# Reading a minibinder interface on 5-hydroxyisourate hydrolase

The target is a bacterial 5-hydroxyisourate hydrolase, an enzyme of uric acid breakdown.

Target sequence: MTGLSTHVLDAVTGRPARGVRVTLLDATGSELASGTTDSDGRIAELAGSVLAAGRYQLVFDTGTWFSDNAIEGFYPEVIISFVADGTAGRLHIPLLLSPYAYSTYRGS

Starting minibinder, 94 residues: HNPPSEDIEEIRRITEDVIEEMIREGNEDYSDLVFDVVKMLVRNGYQLLFVDLRVDEEGNAKMKIIVEKNGYVYLVTIIKPASEEEFEVIVELQ

Predicted structure:
């Protein structure tokens, strides 16, 4: 059972953003998990079980990704704060990333 | 540069093609639909301005994507009622 996944798009080129490090933090700022987006821009299982009810942060190391791709980007990181309600099922939080803008939405 | 009417038809075609592939693959994840529509629009020269996905407790899905090309802004609305097999695609110049 997966509790959390993500998907990163390079919104300038329309290509998946491979190699983005993503870290999940709890409300105290403690790391619960981390991973790196695959060749499809996905981390299918960043958290292996349903998250307990509470607040969390999903931290995308966009600065390193921009640098590795020779892109001058505005975001050293993107942090998406969200609430989990503790129910069964997966939570999916994608990132559509540009050098000076991003979008996110709750996927599931 | 294409006139807005040609962009509307292109956006509709791209969106419907992504929907057809999703159906062909048996993929029911509307997050993938939004992601792939944005991906293909960007590959065709559109700039992403906004996305939203809402699924209600009955399973009815409504997706909104706003894109820009050559100074024109387009709203793409994709509606999938839980009780219907078909998606509705609405593309509007703003």
């Amino acid at each position: 059972m997966t509790g959390l996944s993500t998907h990163v798009l390079d919104a300038v080129t329309g290509r998946p953003a491979r190699g983005v490090r993503v870290t999940l933090l709890d409300a105290t700022g403690s790391e619960l998990a981390s991973g790196t987006t695959d060749s499809d821009g996905r981390i299918a299982e960043l958290a292996g079980s349903v998250l307990a009810a509470g607040r969390y942060q999903l931290v995308f190391d966009t600065g390193t990704w921009f640098s590795d791709n020779a892109i001058e980007g505005f975001y050293p990181e993107v942090i998406i704060s969200f609430v989990a309600d503790g129910t069964a099922g997966r939570l999916h939080i994608p990132l559509l990333l540009s050098p000076y803008a991003y979008s996110t939405y709750r996927g599931s | 540069h294409n006139p807005p009417s040609e962009d509307i038809e292109e956006i509709r075609r791209i969106t419907e093609d992504v929907i057809e592939e999703m159906i062909r693959e048996g993929n029911e994840d509307y997050s993938d639909l939004v992601f792939d529509v944005v991906k293909m629009l960007v590959r065709n020269g559109y700039q992403l301005l906004f996305v939203d996905l809402r699924v209600d407790e009955e399973g009815n899905a409504k997706m909104k994507i706003i894109v820009e090309k050559n100074g024109y802004v387009y709203l793409v609305t994709i509606i999938k009622p839980a009780s219907e097999e078909e998606f509705e695609v609405i593309v509007e110049l703003q």

The target's site combines strand residues, including His7, Val8, Leu9, Gly14, Arg42 and Leu96, with loop residues such as Ala11 to Thr13 and Tyr105. The binder faces it with its second helix and first strand.

All structures and binding effects here are computed, so experiments might show something different. Each variant makes replacements in the best binder so far, the template, and is compared with it.

## Variant 1

Binder Val34 rests on target Tyr105, and binder Val42 on target Ala11 to Gly14. Does p.Val34Tyr + p.Val42Gln leave binding increased, decreased or unchanged?

Prediction: Greatly decreased. No reliable bound arrangement emerges. Either larger side chain may crowd a space that suits valine.

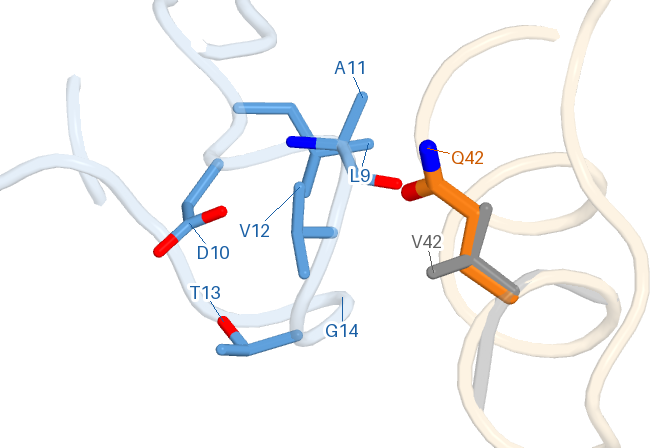
Binder p.Val42Gln, overlaid on the template's pose near target Leu9 to Gly14, with the old side chain gray, the new orange and target residues blue. Each close-up shows one of several predicted models, with close polar atoms joined by dashes; the discussion ignores those that don't recur across predictions.

## Variant 2

Binder Ser31 hydrogen-bonds through its backbone to target Tyr105, Asp32 forms a salt bridge with target Arg42, and Leu48 contacts target Leu96. Does p.Ser31Ala + p.Asp32Gly + p.Leu48Ala lose affinity?

Prediction: Yes, much affinity is lost. The binder's placement becomes uncertain, plausibly because a charge pair and a hydrophobic contact are removed together.

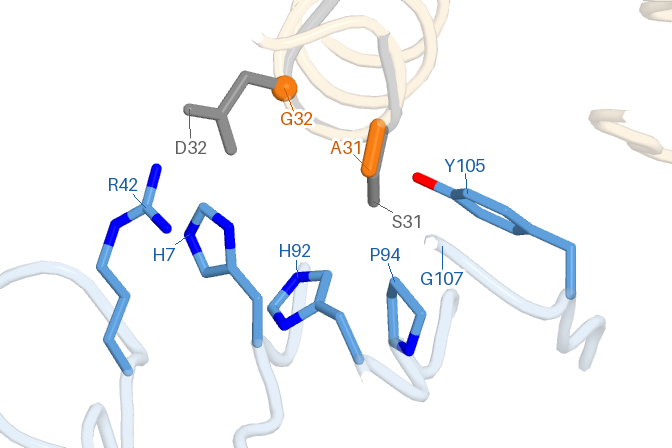
Binder p.Ser31Ala + p.Asp32Gly with target Arg42, Tyr105 and Gly107.

## Variant 3

Again take binder Asp32 and Leu48, partners of target Arg42 and Leu96. Does p.Asp32Leu + p.Leu48Ala hurt or help binding?

Prediction: It hurts badly. No convincing complex forms even with Ser31 retained. Leucine cannot make the salt bridge and alanine has little reach, so either could be responsible.

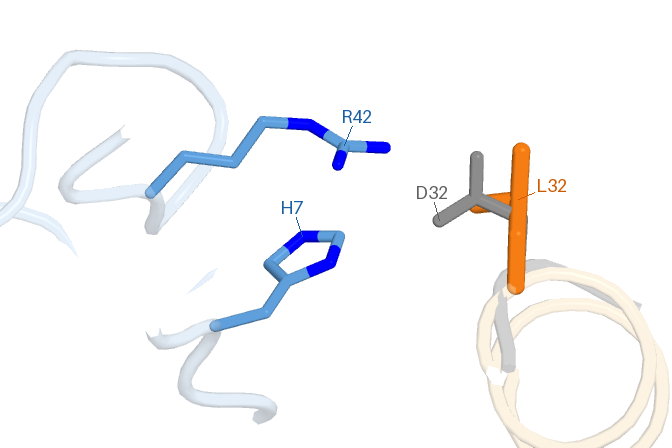
Binder p.Asp32Leu with target His7 and Arg42.

## Variant 4

Binder Phe35 nestles among target His7, Val8, Leu9 and Leu96. Binder Lys39 lies against target Leu9 and Gly14, while Asp29 grazes target Arg90. What would you anticipate from p.Asp29Ile + p.Phe35Met + p.Lys39Asn?

Prediction: A steep decline. The binder finds no dependable position. Losing the flat ring and lysine's long hydrocarbon stem may uncover target Leu9.

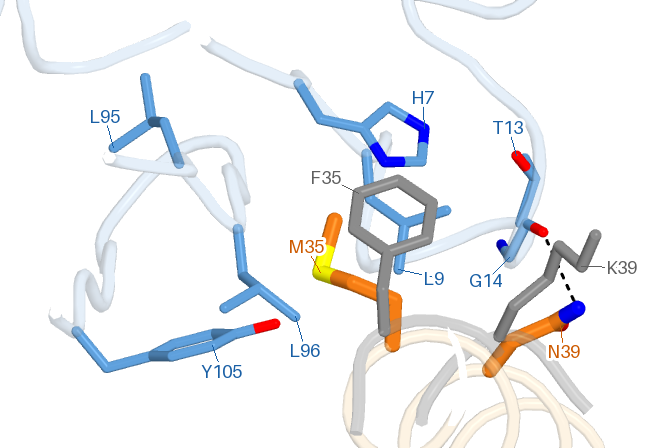
Binder p.Phe35Met + p.Lys39Asn with target His7, Leu9, Gly14 and Leu96.

## Variant 5

Binder Arg43 hydrogen-bonds to the backbone of target Gly14, while binder Ser31, Phe35 and Val42 meet target Tyr105, Leu9 and Val12, respectively. How would you classify the effect of p.Ser31Gln + p.Phe35Trp + p.Val42Ser + p.Arg43Pro on binding?

Prediction: Sharply decreased. The docking is unresolved. Proline may distort the helix, although any of these replacements could contribute.

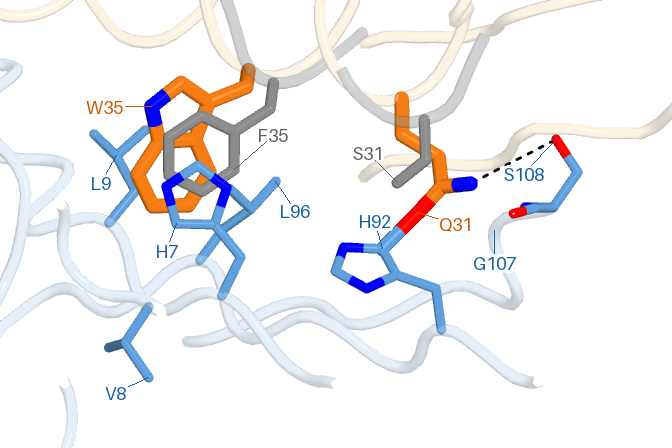
Binder p.Ser31Gln + p.Phe35Trp with target His7, Leu9, Leu96 and Gly107.

## Variant 6

Binder Phe35 also makes a backbone hydrogen bond to target Tyr105, and binder Val42 and Arg43 both touch target Gly14. Does p.Phe35Trp + p.Val42Leu + p.Arg43Ile lose affinity?

Prediction: Yes, a great deal. Tryptophan reaches target Pro94, leucine touches only target Ala11 and Gly14, and the hydrogen bonds from positions 35 and 43 disappear. Binder Val38 also leaves target Leu96, suggesting that added bulk displaces the helix.

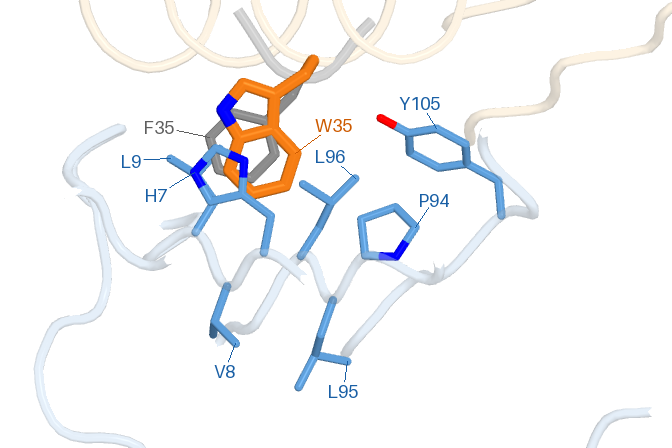
Binder p.Phe35Trp with target His7, Leu9, Pro94 and Leu96.

## Variant 7

Binder Val42 presses against target Ala11 to Gly14, whereas binder Asp36 and Tyr72 have no lasting target partners. Does p.Asp36Asn + p.Val42Ala + p.Tyr72His hurt or help?

Prediction: It helps, and this becomes the template. Alanine only skims that stretch, and binder Gln47 gains a hydrogen bond to target Val12's backbone, although Ser31 leaves target Gly107. A smaller side chain may let the binder settle against the loop, but its contribution is not isolated.

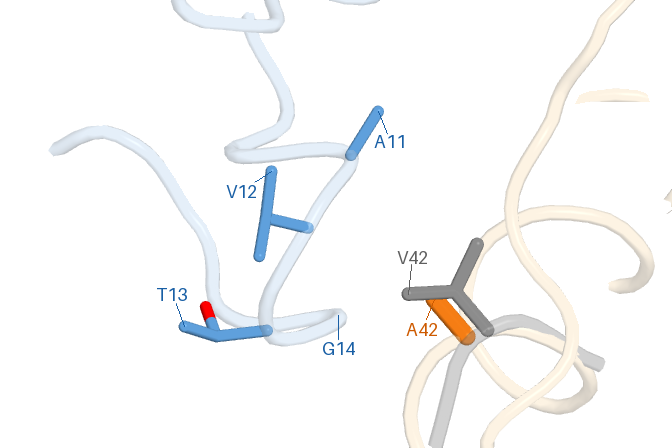
Binder p.Val42Ala with target Ala11 to Gly14.

## Variant 8

Binder Phe35 and Val38 now both contact target Leu9 and Leu96. What would you expect from p.Phe35Trp + p.Val38Tyr?

Prediction: A large decline. No trustworthy arrangement appears, perhaps because enlarged neighbors on one helical face overfill the same patch.

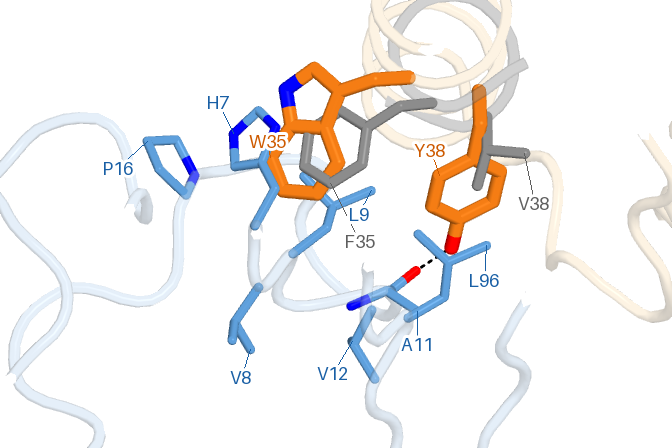
Binder p.Phe35Trp + p.Val38Tyr with target His7, Leu9, Ala11 and Leu96.

## Variant 9

Binder Ser31 and Val34 engage target Tyr105, Asp32 pairs with target Arg42, and Leu48 meets target Leu96. Does p.Ser31Thr + p.Asp32Thr + p.Val34Ala + p.Leu48Phe increase, decrease or preserve binding?

Prediction: Binding falls steeply. With the complex poorly defined, the missing charge and altered hydrophobic shapes both remain possible causes.

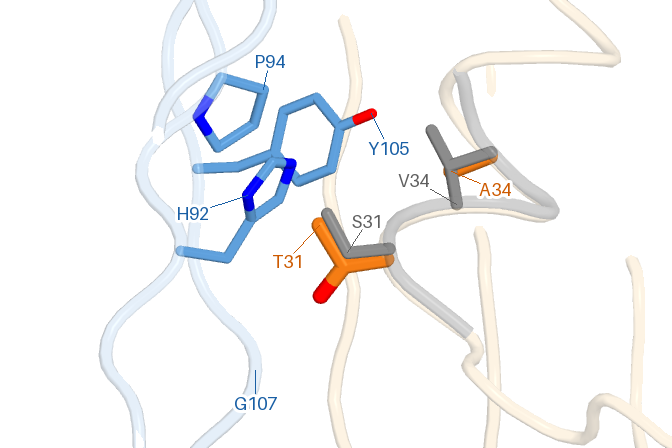
Binder p.Ser31Thr + p.Val34Ala with target His92, Pro94, Tyr105 and Gly107.

## Variant 10

Binder Val51 touches target Leu96 and Tyr105, while binder His1 makes no regular contact. Does p.His1Leu + p.Val51Ile lose affinity?

Prediction: Yes, affinity is lost. Isoleucine keeps both partners, and binder Ser31 regains target Gly107, so the contacts do not explain the decline.

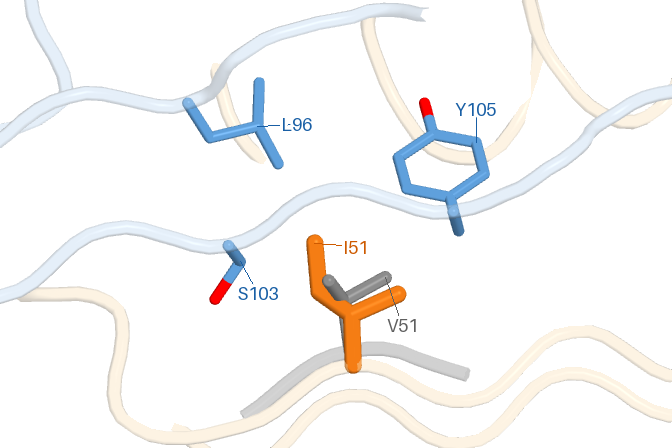
Binder p.Val51Ile with target Leu96, Ser103 and Tyr105.

## Variant 11

The binder's loop residues Glu28, Asp29 and Pro81, like its helical Val37, lack persistent target contacts. Does p.Glu28Asp + p.Asp29Ser + p.Val37Thr + p.Pro81Ile hurt or help?

Prediction: It helps, and all four enter the template. None engages the target steadily, though binder Ser31 again touches target Gly107. The benefit may be indirect, through the binder's own conformation.

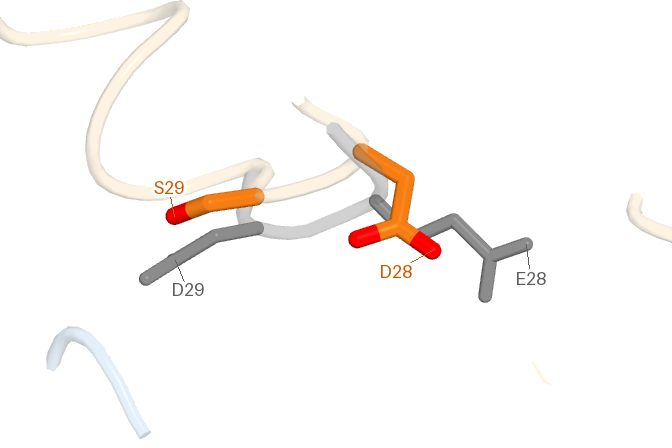
Binder p.Glu28Asp + p.Asp29Ser, with no target residue near enough to draw.

## Variant 12

Binder Ser31 contacts target Tyr105 and Gly107, while Leu75, in the binder's third strand, has no stable target partner. What do you anticipate from p.Ser31Gly + p.Leu75Lys?

Prediction: An improvement, and both are carried forward. Glycine gives up target Gly107 but keeps the backbone hydrogen bond to Tyr105, which needs no side chain. Less bulk may ease the approach, or lysine may contribute indirectly.

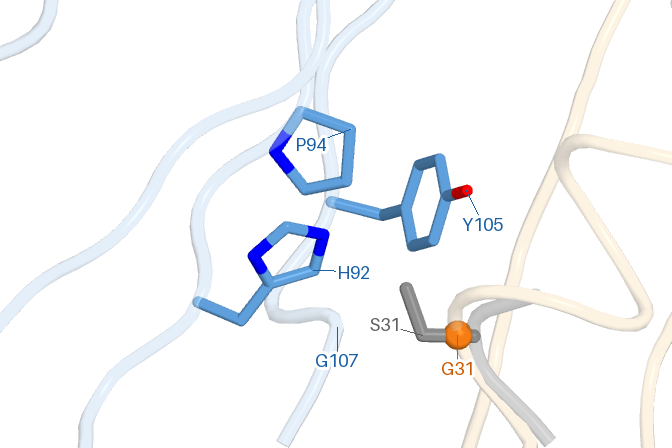
Binder p.Ser31Gly with target His92, Pro94, Tyr105 and Gly107.

## Variant 13

Binder Val38 covers target Leu9 and shares target Leu96 with binder Leu48. Is binding increased, decreased or unchanged by p.Val38Leu + p.Leu48Tyr?

Prediction: Greatly decreased. Tyrosine adds hydrogen bonds to target Ser103 and the Leu96 backbone, and binder Gly31 bonds to target Gly107, but position 38 loses target Leu9. New polar contacts apparently need not compensate for a disturbed hydrophobic fit.

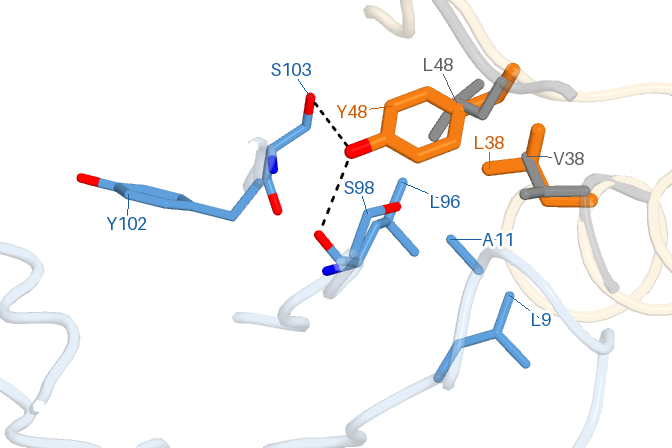
Binder p.Val38Leu + p.Leu48Tyr with target Leu9, Ala11, Leu96 and Ser103.

## Variant 14

Binder Lys39 lies along target Leu9 and Gly14, Ala42 brushes target Ala11 to Gly14, and Leu53 meets target Tyr105. Does p.Lys39Gly + p.Ala42Leu + p.Leu53Phe lose affinity?

Prediction: Yes, it does. Phenylalanine spreads across target Tyr105 to Ser108 and leucine meets target Ala11 and Gly14, but glycine scarcely reaches lysine's partners. Binder Gln47 loses its hydrogen bond, and binder Arg43 approaches the similarly charged target Arg15. These costs may outweigh the added packing.

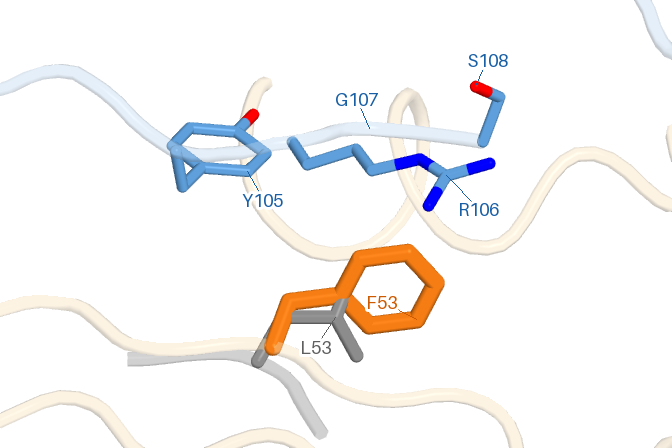
Binder p.Leu53Phe with target Tyr105 to Ser108.

## Variant 15

Binder Gly31 offers only backbone to target Tyr105, and Ala42 sits lightly beside target Ala11 to Gly14. Does p.Gly31Met + p.Ala42Val hurt or help?

Prediction: It hurts severely. Methionine contacts target His92, Pro94, Tyr105 and Arg106, and valine restores its earlier packing. However, binder Val38 loses target Leu9 and Gln47 loses target Val12, as though the larger side chains prop the interface apart.

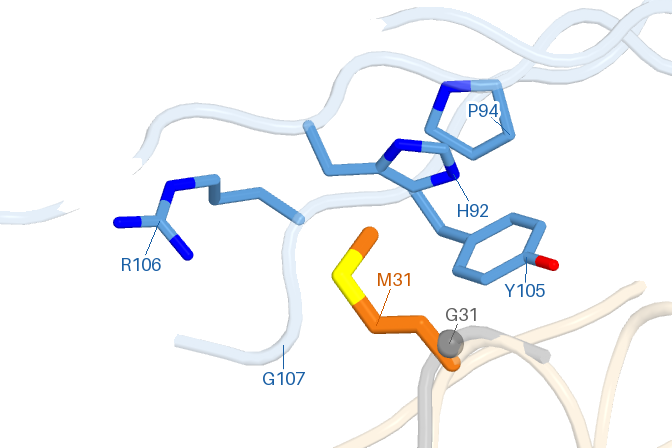
Binder p.Gly31Met with target His92, Pro94, Tyr105 and Arg106.

## Variant 16

Binder Asp32 pairs with target Arg42, Phe35 and Leu48 share target Leu96, and Leu53 touches target Tyr105. What would follow from p.Asp32Gly + p.Phe35Tyr + p.Leu48Ile + p.Leu53Tyr?

Prediction: A major decline. The binder cannot be placed with confidence. Glycine removes the charge and may loosen the helix, while the other replacements reshape the packing surface.

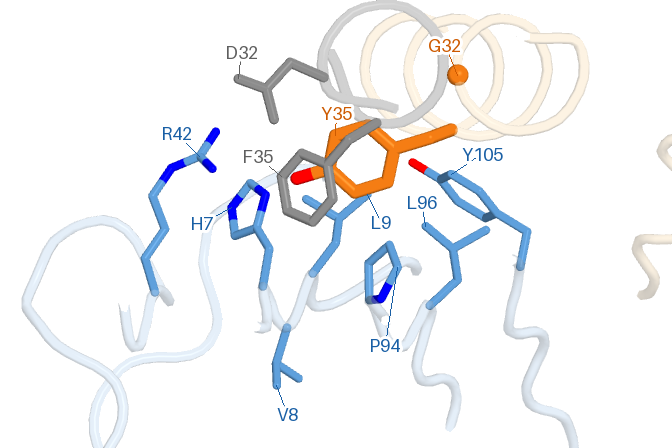
Binder p.Asp32Gly + p.Phe35Tyr with target His7, Arg42, Leu96 and Tyr105.

## Variant 17

Binder Asp32 and Phe35 face target Arg42 and the Leu9 patch, Val34 meets target Tyr105, and Gln47 bonds to target Val12. How would you classify binding after p.Asp32Gly + p.Val34Ile + p.Phe35Tyr + p.Gln47Met?

Prediction: Strongly decreased. Tyrosine hydrogen-bonds to target His7 and the Val8 backbone, and isoleucine retains target Tyr105. Yet the salt bridge, the Val12 bond and binder Leu53's packing all vanish, probably costing more than the hydroxyl supplies.

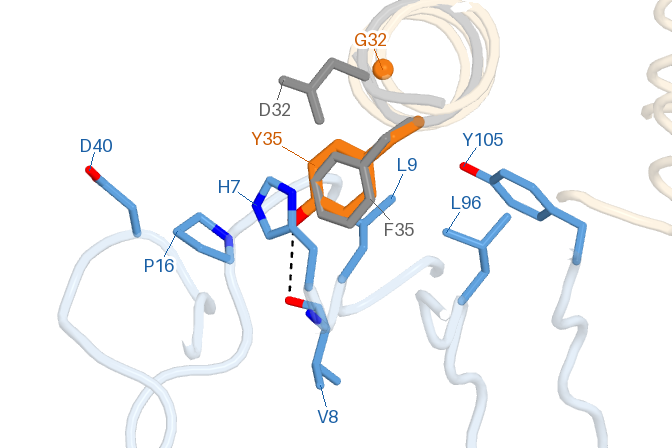
Binder p.Asp32Gly + p.Phe35Tyr with target His7, Val8, Leu9 and Leu96.

## Variant 18

Binder Phe35 and Lys39 both cover target Leu9. Does p.Phe35Leu + p.Lys39Arg lose affinity?

Prediction: Yes, heavily. Arginine keeps lysine's partners and adds a hydrogen bond to target Gly14's backbone. Leucine gains target Pro94 but loses Val8, Leu9 and the bond to Tyr105, making the missing ring the likelier cause.

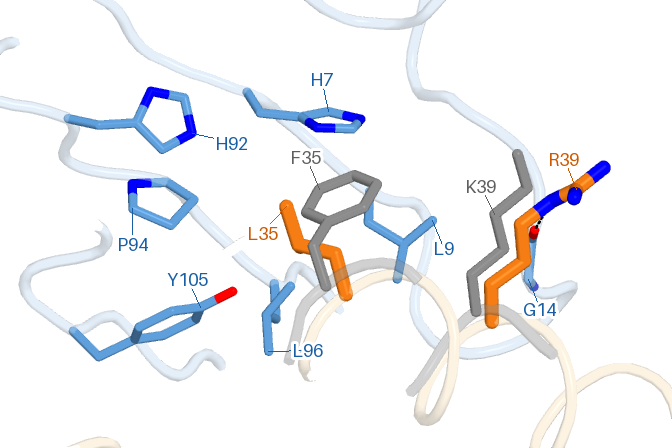
Binder p.Phe35Leu + p.Lys39Arg with target His7, Leu9, Gly14 and Pro94.

## Variant 19

Binder Ser29 grazes target Gly107, Ala42 and Gln47 adjoin target Val12, and Leu53 rests on target Tyr105. What would you anticipate from p.Ser29Glu + p.Ala42Gly + p.Gln47Glu + p.Leu53Glu?

Prediction: A large decline. Binder Glu29 forms a salt bridge with target Arg90, and Glu53 hydrogen-bonds to target Ser108. These peripheral gains seem a poor exchange for position 47's hydrogen bond and position 53's hydrophobic contact, while glycine only brushes target Val12.

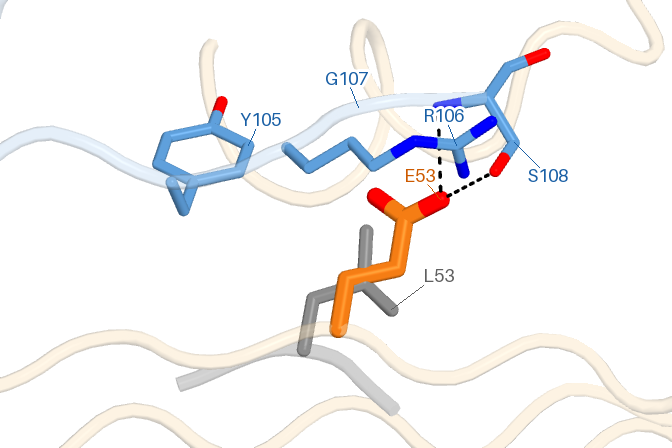
Binder p.Leu53Glu with target Tyr105 to Ser108.

## What the target asks of a binder

The overall best is variant 12, which includes the replacements from variants 7 and 11 and is predicted to bind far better than the start.

Final sequence: HNPPSEDIEEIRRITEDVIEEMIREGNDSYGDLVFNTVKMLARNGYQLLFVDLRVDEEGNAKMKIIVEKNGHVYKVTIIKIASEEEFEVIVELQ

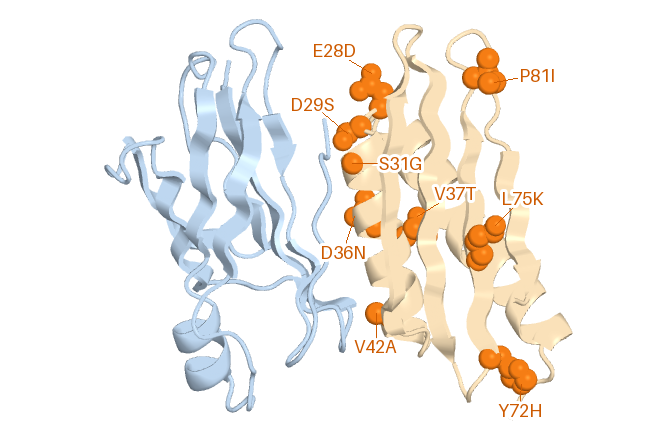
The final complex, with the target pale blue, the binder pale orange and side chains that differ from the start as orange spheres.

The predictions favor a closely fitted hydrophobic center. Binder Phe35 lays its ring against target His7, Val8, Leu9 and Leu96. Around it, the binder's aliphatic Val34, Val38, Leu48, Val51 and Leu53, with the long Lys39, cover target Leu9, Leu96 and Tyr105.

They also favor keeping the polar anchors: acidic Asp32 opposite target Arg42, and binder Arg43 and Gln47 bonding to the target backbone at Gly14 and Val12. Small residues, glycine at 31 and alanine at 42, appear to suit this fit, though both arrive alongside other replacements.

The combinations tested argue against replacing binder Phe35, removing Asp32's charge, enlarging positions 31, 38 or 42, or trading the central packing for extra contacts at the rim.